The target was a DUF1292 domain-containing protein from Gorillibacterium.

Target sequence: MSQYSREDIVAISLVKEAVGEEVVLIDQEGVSSTYQLLAEFSVAGVAYAIIQNEEMSKNDEVDVFHILQQEDGSLELESVDDDGEWEDIAELYDELTTTFEE

Starting nanobody, numbered sequentially along the chain rather than by an antibody scheme: QVQLQESGGGLVQAGGSLRLSCAASGTLRGFSIMGWYRQAPGKERELVAGITSDGSTNYADSVKGRFTISRDNAKNTVYLQMNSLKPEDTAVYYCAVARFRPSDDKIGLAYWGQGTQVTVSS

The two are predicted to dock like this:
Amino acid sequence: MSQYSREDIVAISLVKEAVGEEVVLIDQEGVSSTYQLLAEFSVAGVAYAIIQNEEMSKNDEVDVFHILQQEDGSLELESVDDDGEWEDIAELYDELTTTFEE
Amino acid sequence: QVQLQESGGGLVQAGGSLRLSCAASGTLRGFSIMGWYRQAPGKERELVAGITSDGSTNYADSVKGRFTISRDNAKNTVYLQMNSLKPEDTAVYYCAVARFRPSDDKIGLAYWGQGTQVTVSS
Repeated sequence: MSQYSREDIVAISLVKEAVGEEVVLIDQEGVSSTYQLLAEFSVAGVAYAIIQNEEMSKNDEVDVFHILQQEDGSLELESVDDDGEWEDIAELYDELTTTFEE
Repeated sequence: QVQLQESGGGLVQAGGSLRLSCAASGTLRGFSIMGWYRQAPGKERELVAGITSDGSTNYADSVKGRFTISRDNAKNTVYLQMNSLKPEDTAVYYCAVARFRPSDDKIGLAYWGQGTQVTVSS
């Protein structure tokens, strides 16, 4: 059984309020990569964002990021490096987007 | 909260000059890169010029020698000096900033201004 249940999920809007539904990441050369924000939620006090670019959409794939809020109110997105955590959150998102409970 | 306010756009004849400014509120000094991007109708947004916190610059090939990016940390402002303007430079110009985390020191979430129109007439 998953570490988490749907009852532990709290919808949030931190990224959406800061930058909107189109999330852009910029590297040290100024190269931009554009993603759609599919979801954001908190689980057990940890905030996550689910993002997807066009190639991921074609492959029915998503990526999972931590949302970190700085003291000045700015946000940072950090890769979820732990594979188990990444898989658990991705699976939780997949369950949220499928309506097989009722 | 990070807020960006762009100014300096407008209509100019080919061969002319404009200077764009982007003033940031909040802690711009903590940002790792600041840049100017542009989007012409029907095209994707493209990098025009970027400047890192250590002063390194990067320019699109199409603007090298004509555009200069600079920043004034005391004023929390980044500038784009655009000389020898061409009709092909017509676009909405956006200012953007990003901060890199130590654990992911090469990429960061971008914050954007609302954009300023630059129109270069022939």

All structures and outcomes described here were computed predictions, and none was tested experimentally.

The first step combined I33G in CDR1 with T52Y in CDR2. The binder's Ile33 had rested against target Gln28, which Thr52 only grazed. The pair was predicted to destabilize the complex severely, and the starting design remained the current lead. The variant could not be placed reliably on the target. Removing the isoleucine side chain may have left a gap, or the tyrosine may have crowded the target's loop.

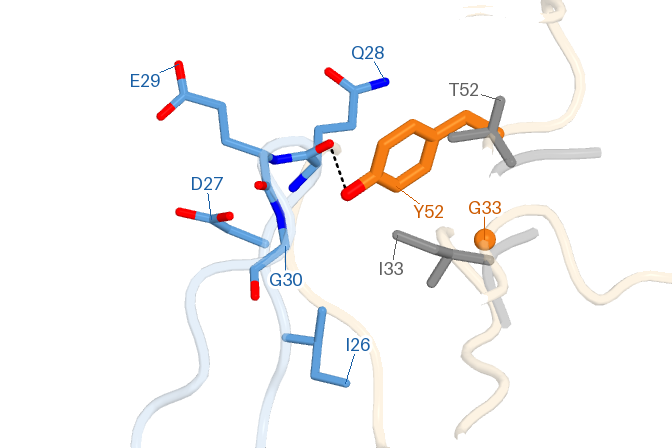
I33G and T52Y near target residues Ile26 to Gly30, with old side chains in gray, new ones in orange and target residues in blue. Dashes in these pictures mark polar contacts in a single prediction; the description keeps to bonds found in a majority of the models.

Step 2 introduced F100L and S103H in CDR3, where Phe100 had lain against target Asp27 and Gln28 and Ser103 had hydrogen-bonded to target Glu78. These mutations were predicted to diminish binding and were not kept. Leu100 reached the same partners as the phenylalanine, while His103 made no lasting contact. Either the loss of the broad aromatic face or the change at 103 could have been responsible.

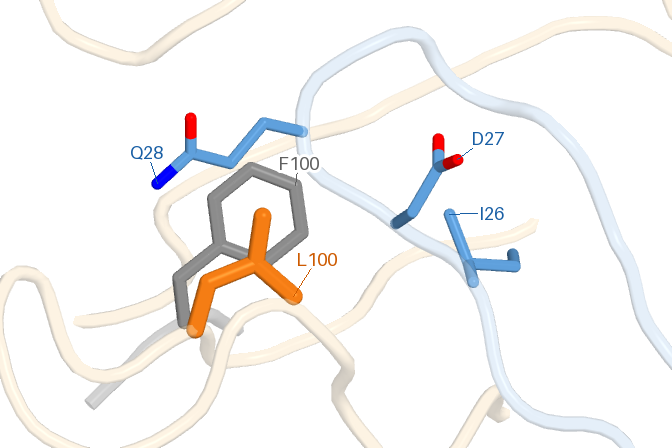
F100L beside target Ile26, Asp27 and Gln28.

Further along CDR3, step 3 paired L109E with Y111W. Leu109 had sat among the target's Val19, Leu25, Leu75 and Leu77, and Tyr111 had touched Val19 and hydrogen-bonded to the backbone of Leu75. A steep fall in predicted binding left the current lead in place. No dependable binding mode emerged. Burying a carboxylate in a hydrophobic patch was probably costly, although tryptophan also lacked the tyrosine's hydroxyl.

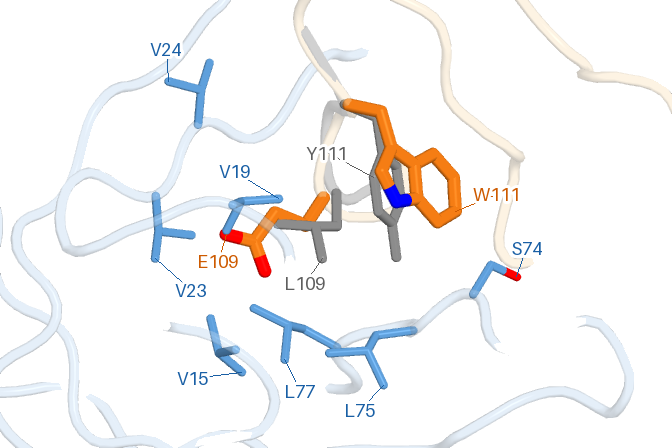
L109E and Y111W, overlaid on the earlier pose, near target Val19, Leu75 and Leu77.

Step 4 tested F100A alone, removing the ring that had covered target Asp27 and Gln28. The mutation was predicted to destabilize the complex greatly and was discarded. The nanobody's position became uncertain, suggesting that a methyl group could not replace the ring, either as a contact surface or as a support for CDR3.

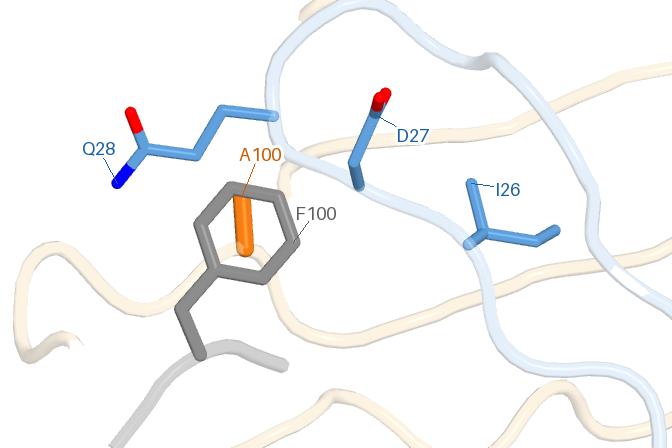
F100A with target Ile26, Asp27 and Gln28.

In step 5, A98I enlarged a CDR3 residue that had only brushed target Ile26. Binding was predicted to diminish sharply, so alanine stayed. The model found no convincing arrangement of the complex. The light original contact may have marked a tight space at the base of the loop, with too little room for a branched side chain.

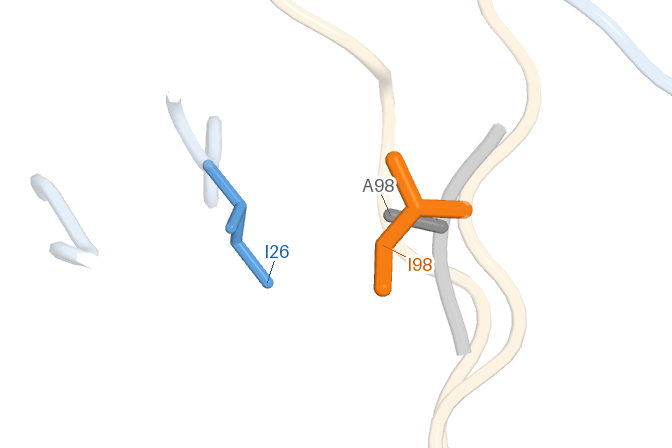
A98I next to target Ile26.

G108R and L109V made up step 6. The binder's Gly108 had formed a backbone-to-backbone hydrogen bond with Ile26 in a target strand, and Leu109 had filled the adjacent hydrophobic patch. The predicted destabilization was large, and neither mutation was retained. Without a trustworthy pose, the cause could only be inferred: arginine may have obstructed the close approach of the backbones, or valine may have been too short for the patch.

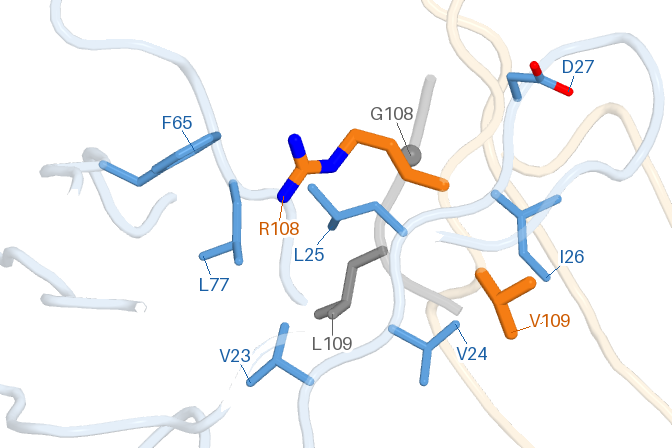
G108R and L109V, overlaid on the earlier pose, near target Leu25, Ile26 and Leu77.

Step 7 applied L109K and Y111E to the binder residues that had shared target Val19 and Leu75. Together they were predicted to diminish binding drastically, and the current lead was unchanged. The nanobody adopted a different pose, with Lys109 just reaching target Glu87 and Glu111 lacking a consistent partner. As in step 3, charge appeared ill suited to the hydrophobic site, even when it was opposite to the target's overall negative charge.

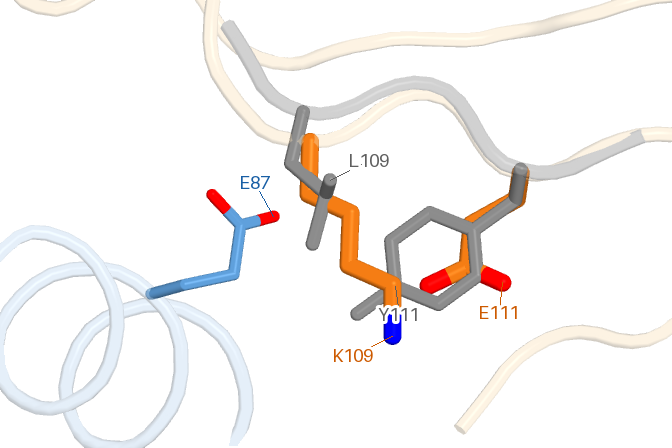
L109K and Y111E near target Glu87, with the old binder overlaid on the new pose.

Step 8 exchanged the ring lying against target Asp27 and Gln28 for a small polar group through F100S. This was predicted to destabilize the complex heavily and was set aside. As with alanine, no reliable pose was obtained. The position seemed to need bulk more than a hydroxyl, despite its polar neighbours on the target.

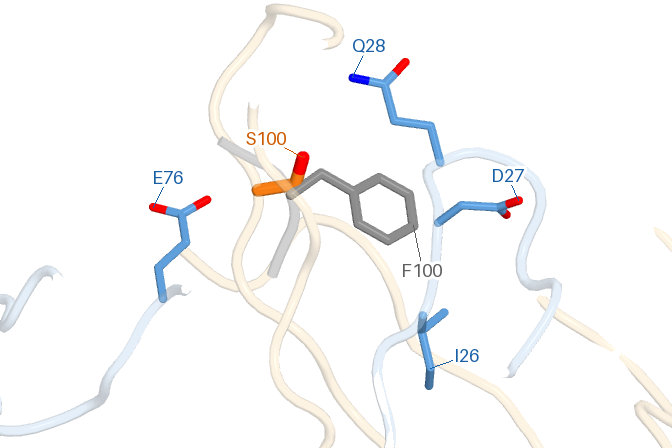
F100S with target Ile26, Asp27, Gln28 and Glu76.

Step 9 moved to CDR1 with L28S, at a binder residue that had made no persistent contact with the target. The mutation was predicted to boost binding, and the variant became the current lead. Ser28 made no persistent contact either, so the contacts did not explain the gain. An indirect effect on the shape of CDR1 was one possibility.

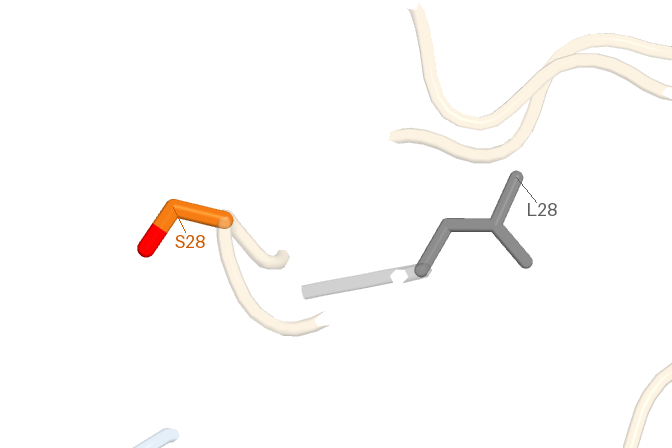
L28S, with the old binder overlaid on the new pose and no target residue close enough to be drawn.

Building on the Ser28 design, step 10 added G108L and A110W. Gly108 and Ala110 had hydrogen-bonded through their backbones to those of target Ile26 and Val24, respectively, and Ala110 had also nestled against both residues. The complex was predicted to be greatly destabilized, and both mutations were dropped. The variant had no well-defined placement. Such backbone pairing requires the chains to lie close together, which either bulky side chain could have prevented.

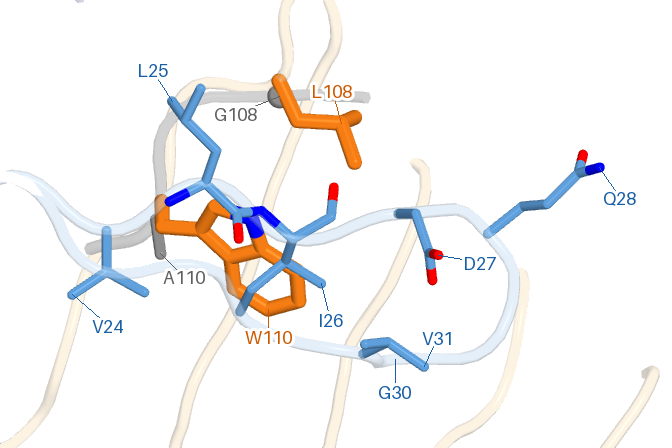
G108L and A110W, overlaid on the earlier pose, along target Val24 to Gln28.

Step 11 changed only the alanine beside target Val24 and Ile26, through A110L. It was predicted to diminish binding severely relative to the current lead and was not adopted. Again the docking was uncertain. Leucine matched the hydrophobic character of these neighbours, so its size was the likelier problem.

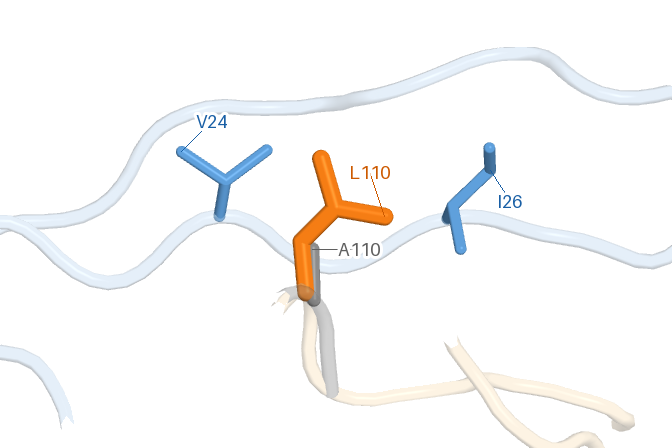
A110L beside target Val24 and Ile26.

In step 12, G108K and Y111R replaced the glycine paired with target Ile26 and the tyrosine that had contacted target Val19 and Leu75. A large predicted destabilization kept the current lead as it was. No credible pose resulted. Lysine may have disturbed the backbone pairing, and arginine may have fitted poorly against the hydrophobic surface, but their effects could not be separated.

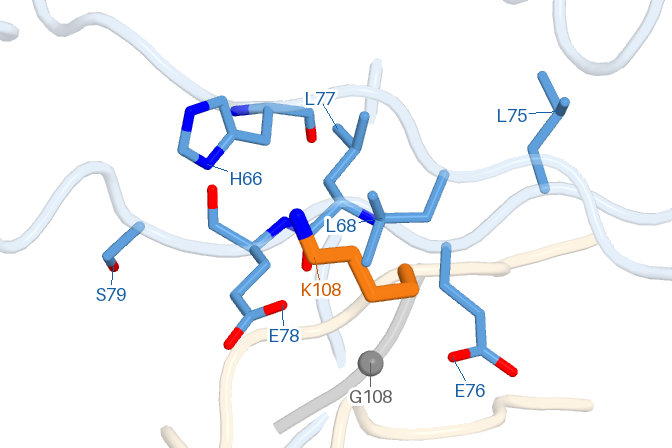
G108K, overlaid on the earlier pose, near target Leu68 and Leu75 to Ser79.

Step 13 brought together R101P and S103G in CDR3. Arg101 had lain along target Leu68, Glu76 and Glu78, forming salt bridges with the glutamates, whereas Ser103 no longer held a regular contact in the current lead. The pair was predicted to stabilize the complex and was carried forward alongside L28S. Pro101 rested against Glu78, and Gly103 remained free of stable contacts. Elsewhere in the binder, Arg99 settled against target Glu76, and Asp105 gained hydrogen bonds to the side chain and backbone of target Ser79. Proline's rigidity and glycine's freedom to turn may have reshaped the loop enough to outweigh the lost salt bridges, though neither mutation could be credited alone.

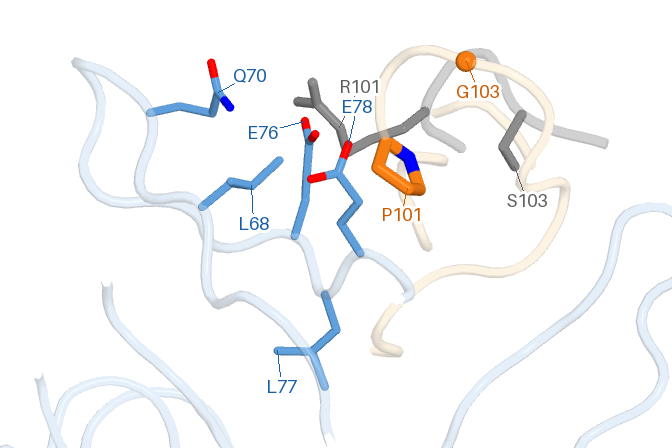
R101P and S103G near target Leu68, Glu76 and Glu78.

Step 14 examined N58H in CDR2, where the asparagine had hydrogen-bonded to the backbone of target Glu29. Predicted binding was essentially unchanged, and the current lead kept Asn58. Histidine lay against Glu29 without that bond, suggesting that the bond contributed little or that the new contact compensated for it.

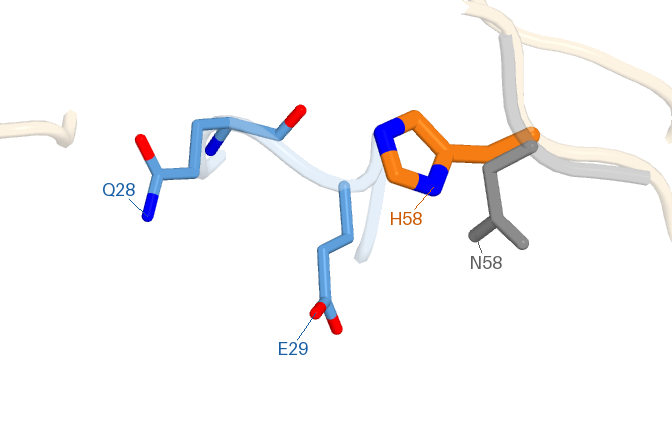
N58H beside target Gln28 and Glu29.

K106Y and I107M followed in step 15. The binder's Lys106 had touched target Gln28 and shared a backbone hydrogen bond with it, while Ile107 had leaned on target Leu25 and Asp27. The complex was predicted to be about as stable as before, and the pair was not carried forward. All these contacts survived. Tolerance here probably arose because the bond at 106 came from the backbone and methionine offered a similar nonpolar surface at 107.

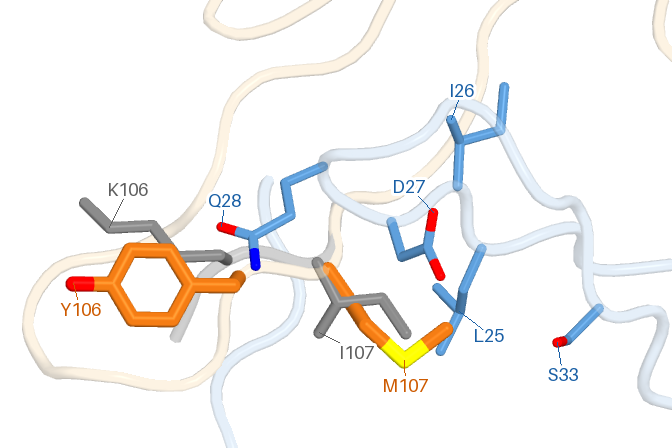
K106Y and I107M along target Leu25 to Gln28.

Step 16 combined F100Q, at the ring covering target Asp27 and Gln28, with A110V, at the alanine against target Val24 and Ile26. Binding was predicted to diminish substantially, and the current lead stood. Gln100 shifted to target Ile26 and Gly30 and hydrogen-bonded to the backbone of Gln28. Val110 kept its pairing with Val24 but lost Ile26. The binder's Ala98 now met Ile26 and its Pro101 met Asp27 and Gln28, while its Ile33 lost Gln28 and its framework residue Tyr37 lost both Ile26 and a hydrogen bond to the Gly30 backbone. The new contacts apparently could not offset this rearrangement, which either mutation might have driven.

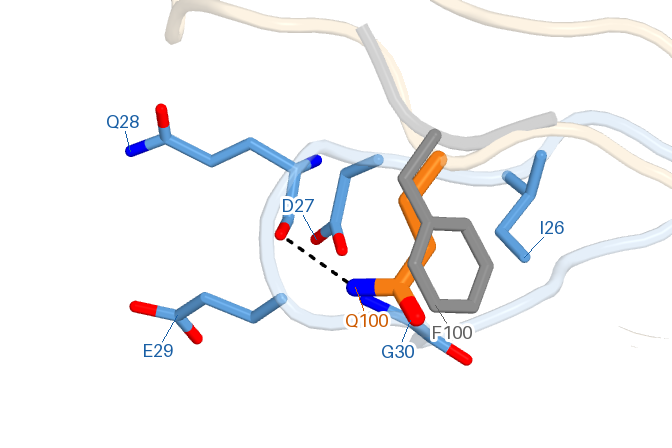
F100Q near target Ile26 to Gly30, with the old binder overlaid on the new pose.

In step 17, R99K and P101R altered the binder residues resting on target Glu76 and Glu78, respectively. They were predicted to destabilize the complex markedly and were rejected. Lys99 formed a salt bridge with target Asp72, and Arg101 touched Glu78 without recovering its earlier salt bridges. In CDR1, Ser28 gained a hydrogen bond to Asp72, and Thr27 switched from that residue's side chain to its backbone. The binder's Asp105 lost its bonds to target Ser79, consistent with a change in CDR3 shape, although the lysine may have shared responsibility.

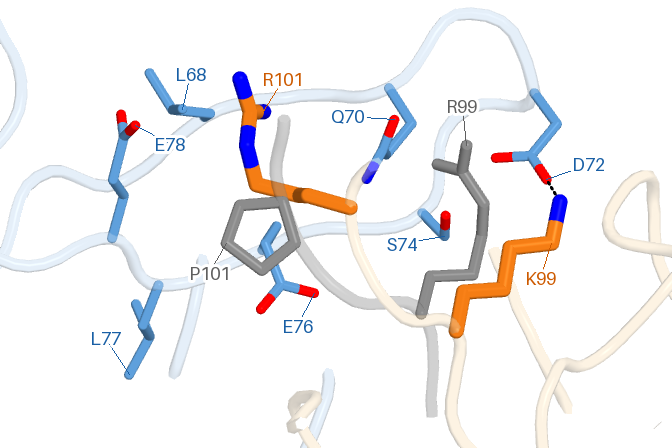
R99K and P101R near target Asp72, Glu76 and Glu78.

Step 18 tested D105S. The binder's aspartate had hydrogen-bonded to target Ser79 while sitting near the like-charged target Asp81. The mutation made no appreciable difference to predicted binding, so Asp105 remained. Ser105 made only glancing contact with Ser79. Relief of the charge repulsion may have balanced the lost bonds, or both effects may have been small.

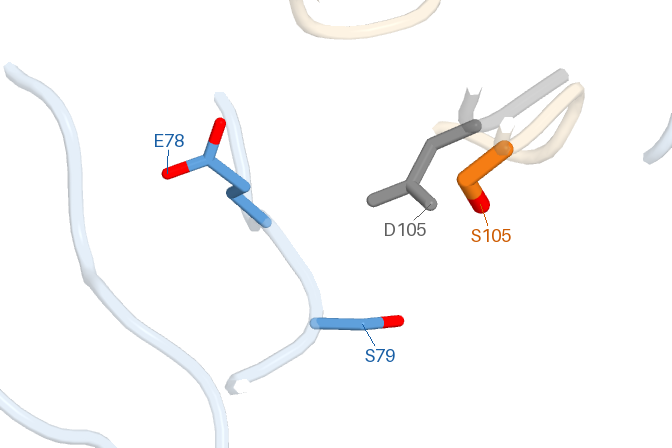
D105S near target Glu78 and Ser79.

Step 19 introduced P101K, replacing the proline that had rested against target Glu78. It was predicted to diminish binding, and proline was retained. Lys101 kept that contact and added salt bridges to target Glu78 and Asp81, while the binder's Asp105 lost its bond to the backbone of target Ser79. Because this mutation was made alone, it supported the inference that proline's constraint on the loop was worth more than exposed charge pairs.

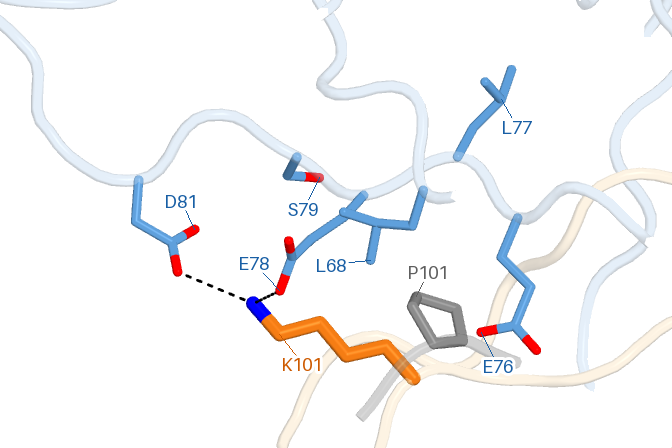
P101K near target Glu78, Ser79 and Asp81.

The best design overall was the one reached in step 13, carrying L28S, R101P and S103G. Together these mutations were predicted to boost binding greatly over the starting nanobody, and the interface was modelled with confidence.

Final sequence: QVQLQESGGGLVQAGGSLRLSCAASGTSRGFSIMGWYRQAPGKERELVAGITSDGSTNYADSVKGRFTISRDNAKNTVYLQMNSLKPEDTAVYYCAVARFPPGDDKIGLAYWGQGTQVTVSS

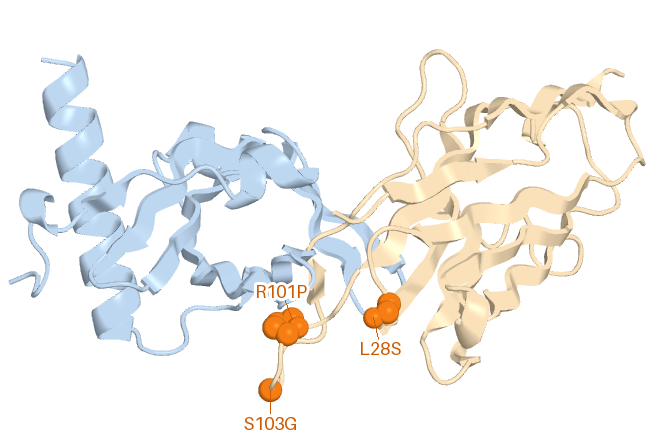
The final complex, with the target in pale blue, the binder in pale orange and the side chains that differ from the start as orange spheres.

The predictions favored a binder whose CDR3 ran closely along the target strand, with the backbones of binder residues 106, 108 and 110 paired to target Gln28, Ile26 and Val24. The framework residues Tyr37, Leu47 and Trp112 flanked this pairing. Small side chains were preferred at binder positions 98 and 110 and probably at 108, although that glycine was never changed alone. Phe100 was best kept as a large aromatic against target Asp27 and Gln28. Leu109 and Tyr111 suited the hydrophobic patch formed by target Val19, Leu25, Leu75 and Leu77, on the evidence of paired mutations.

Away from this core, the predictions favored serine at binder position 28 and proline at 101, accompanied by Arg99 and Gly103, while positions 58 and 105 to 107 tolerated the substitutions tried. They argued against adding bulk along the paired backbones, shrinking Phe100, placing charges in the hydrophobic patch, and trading a favorable loop shape for salt bridges simply because the target was acidic.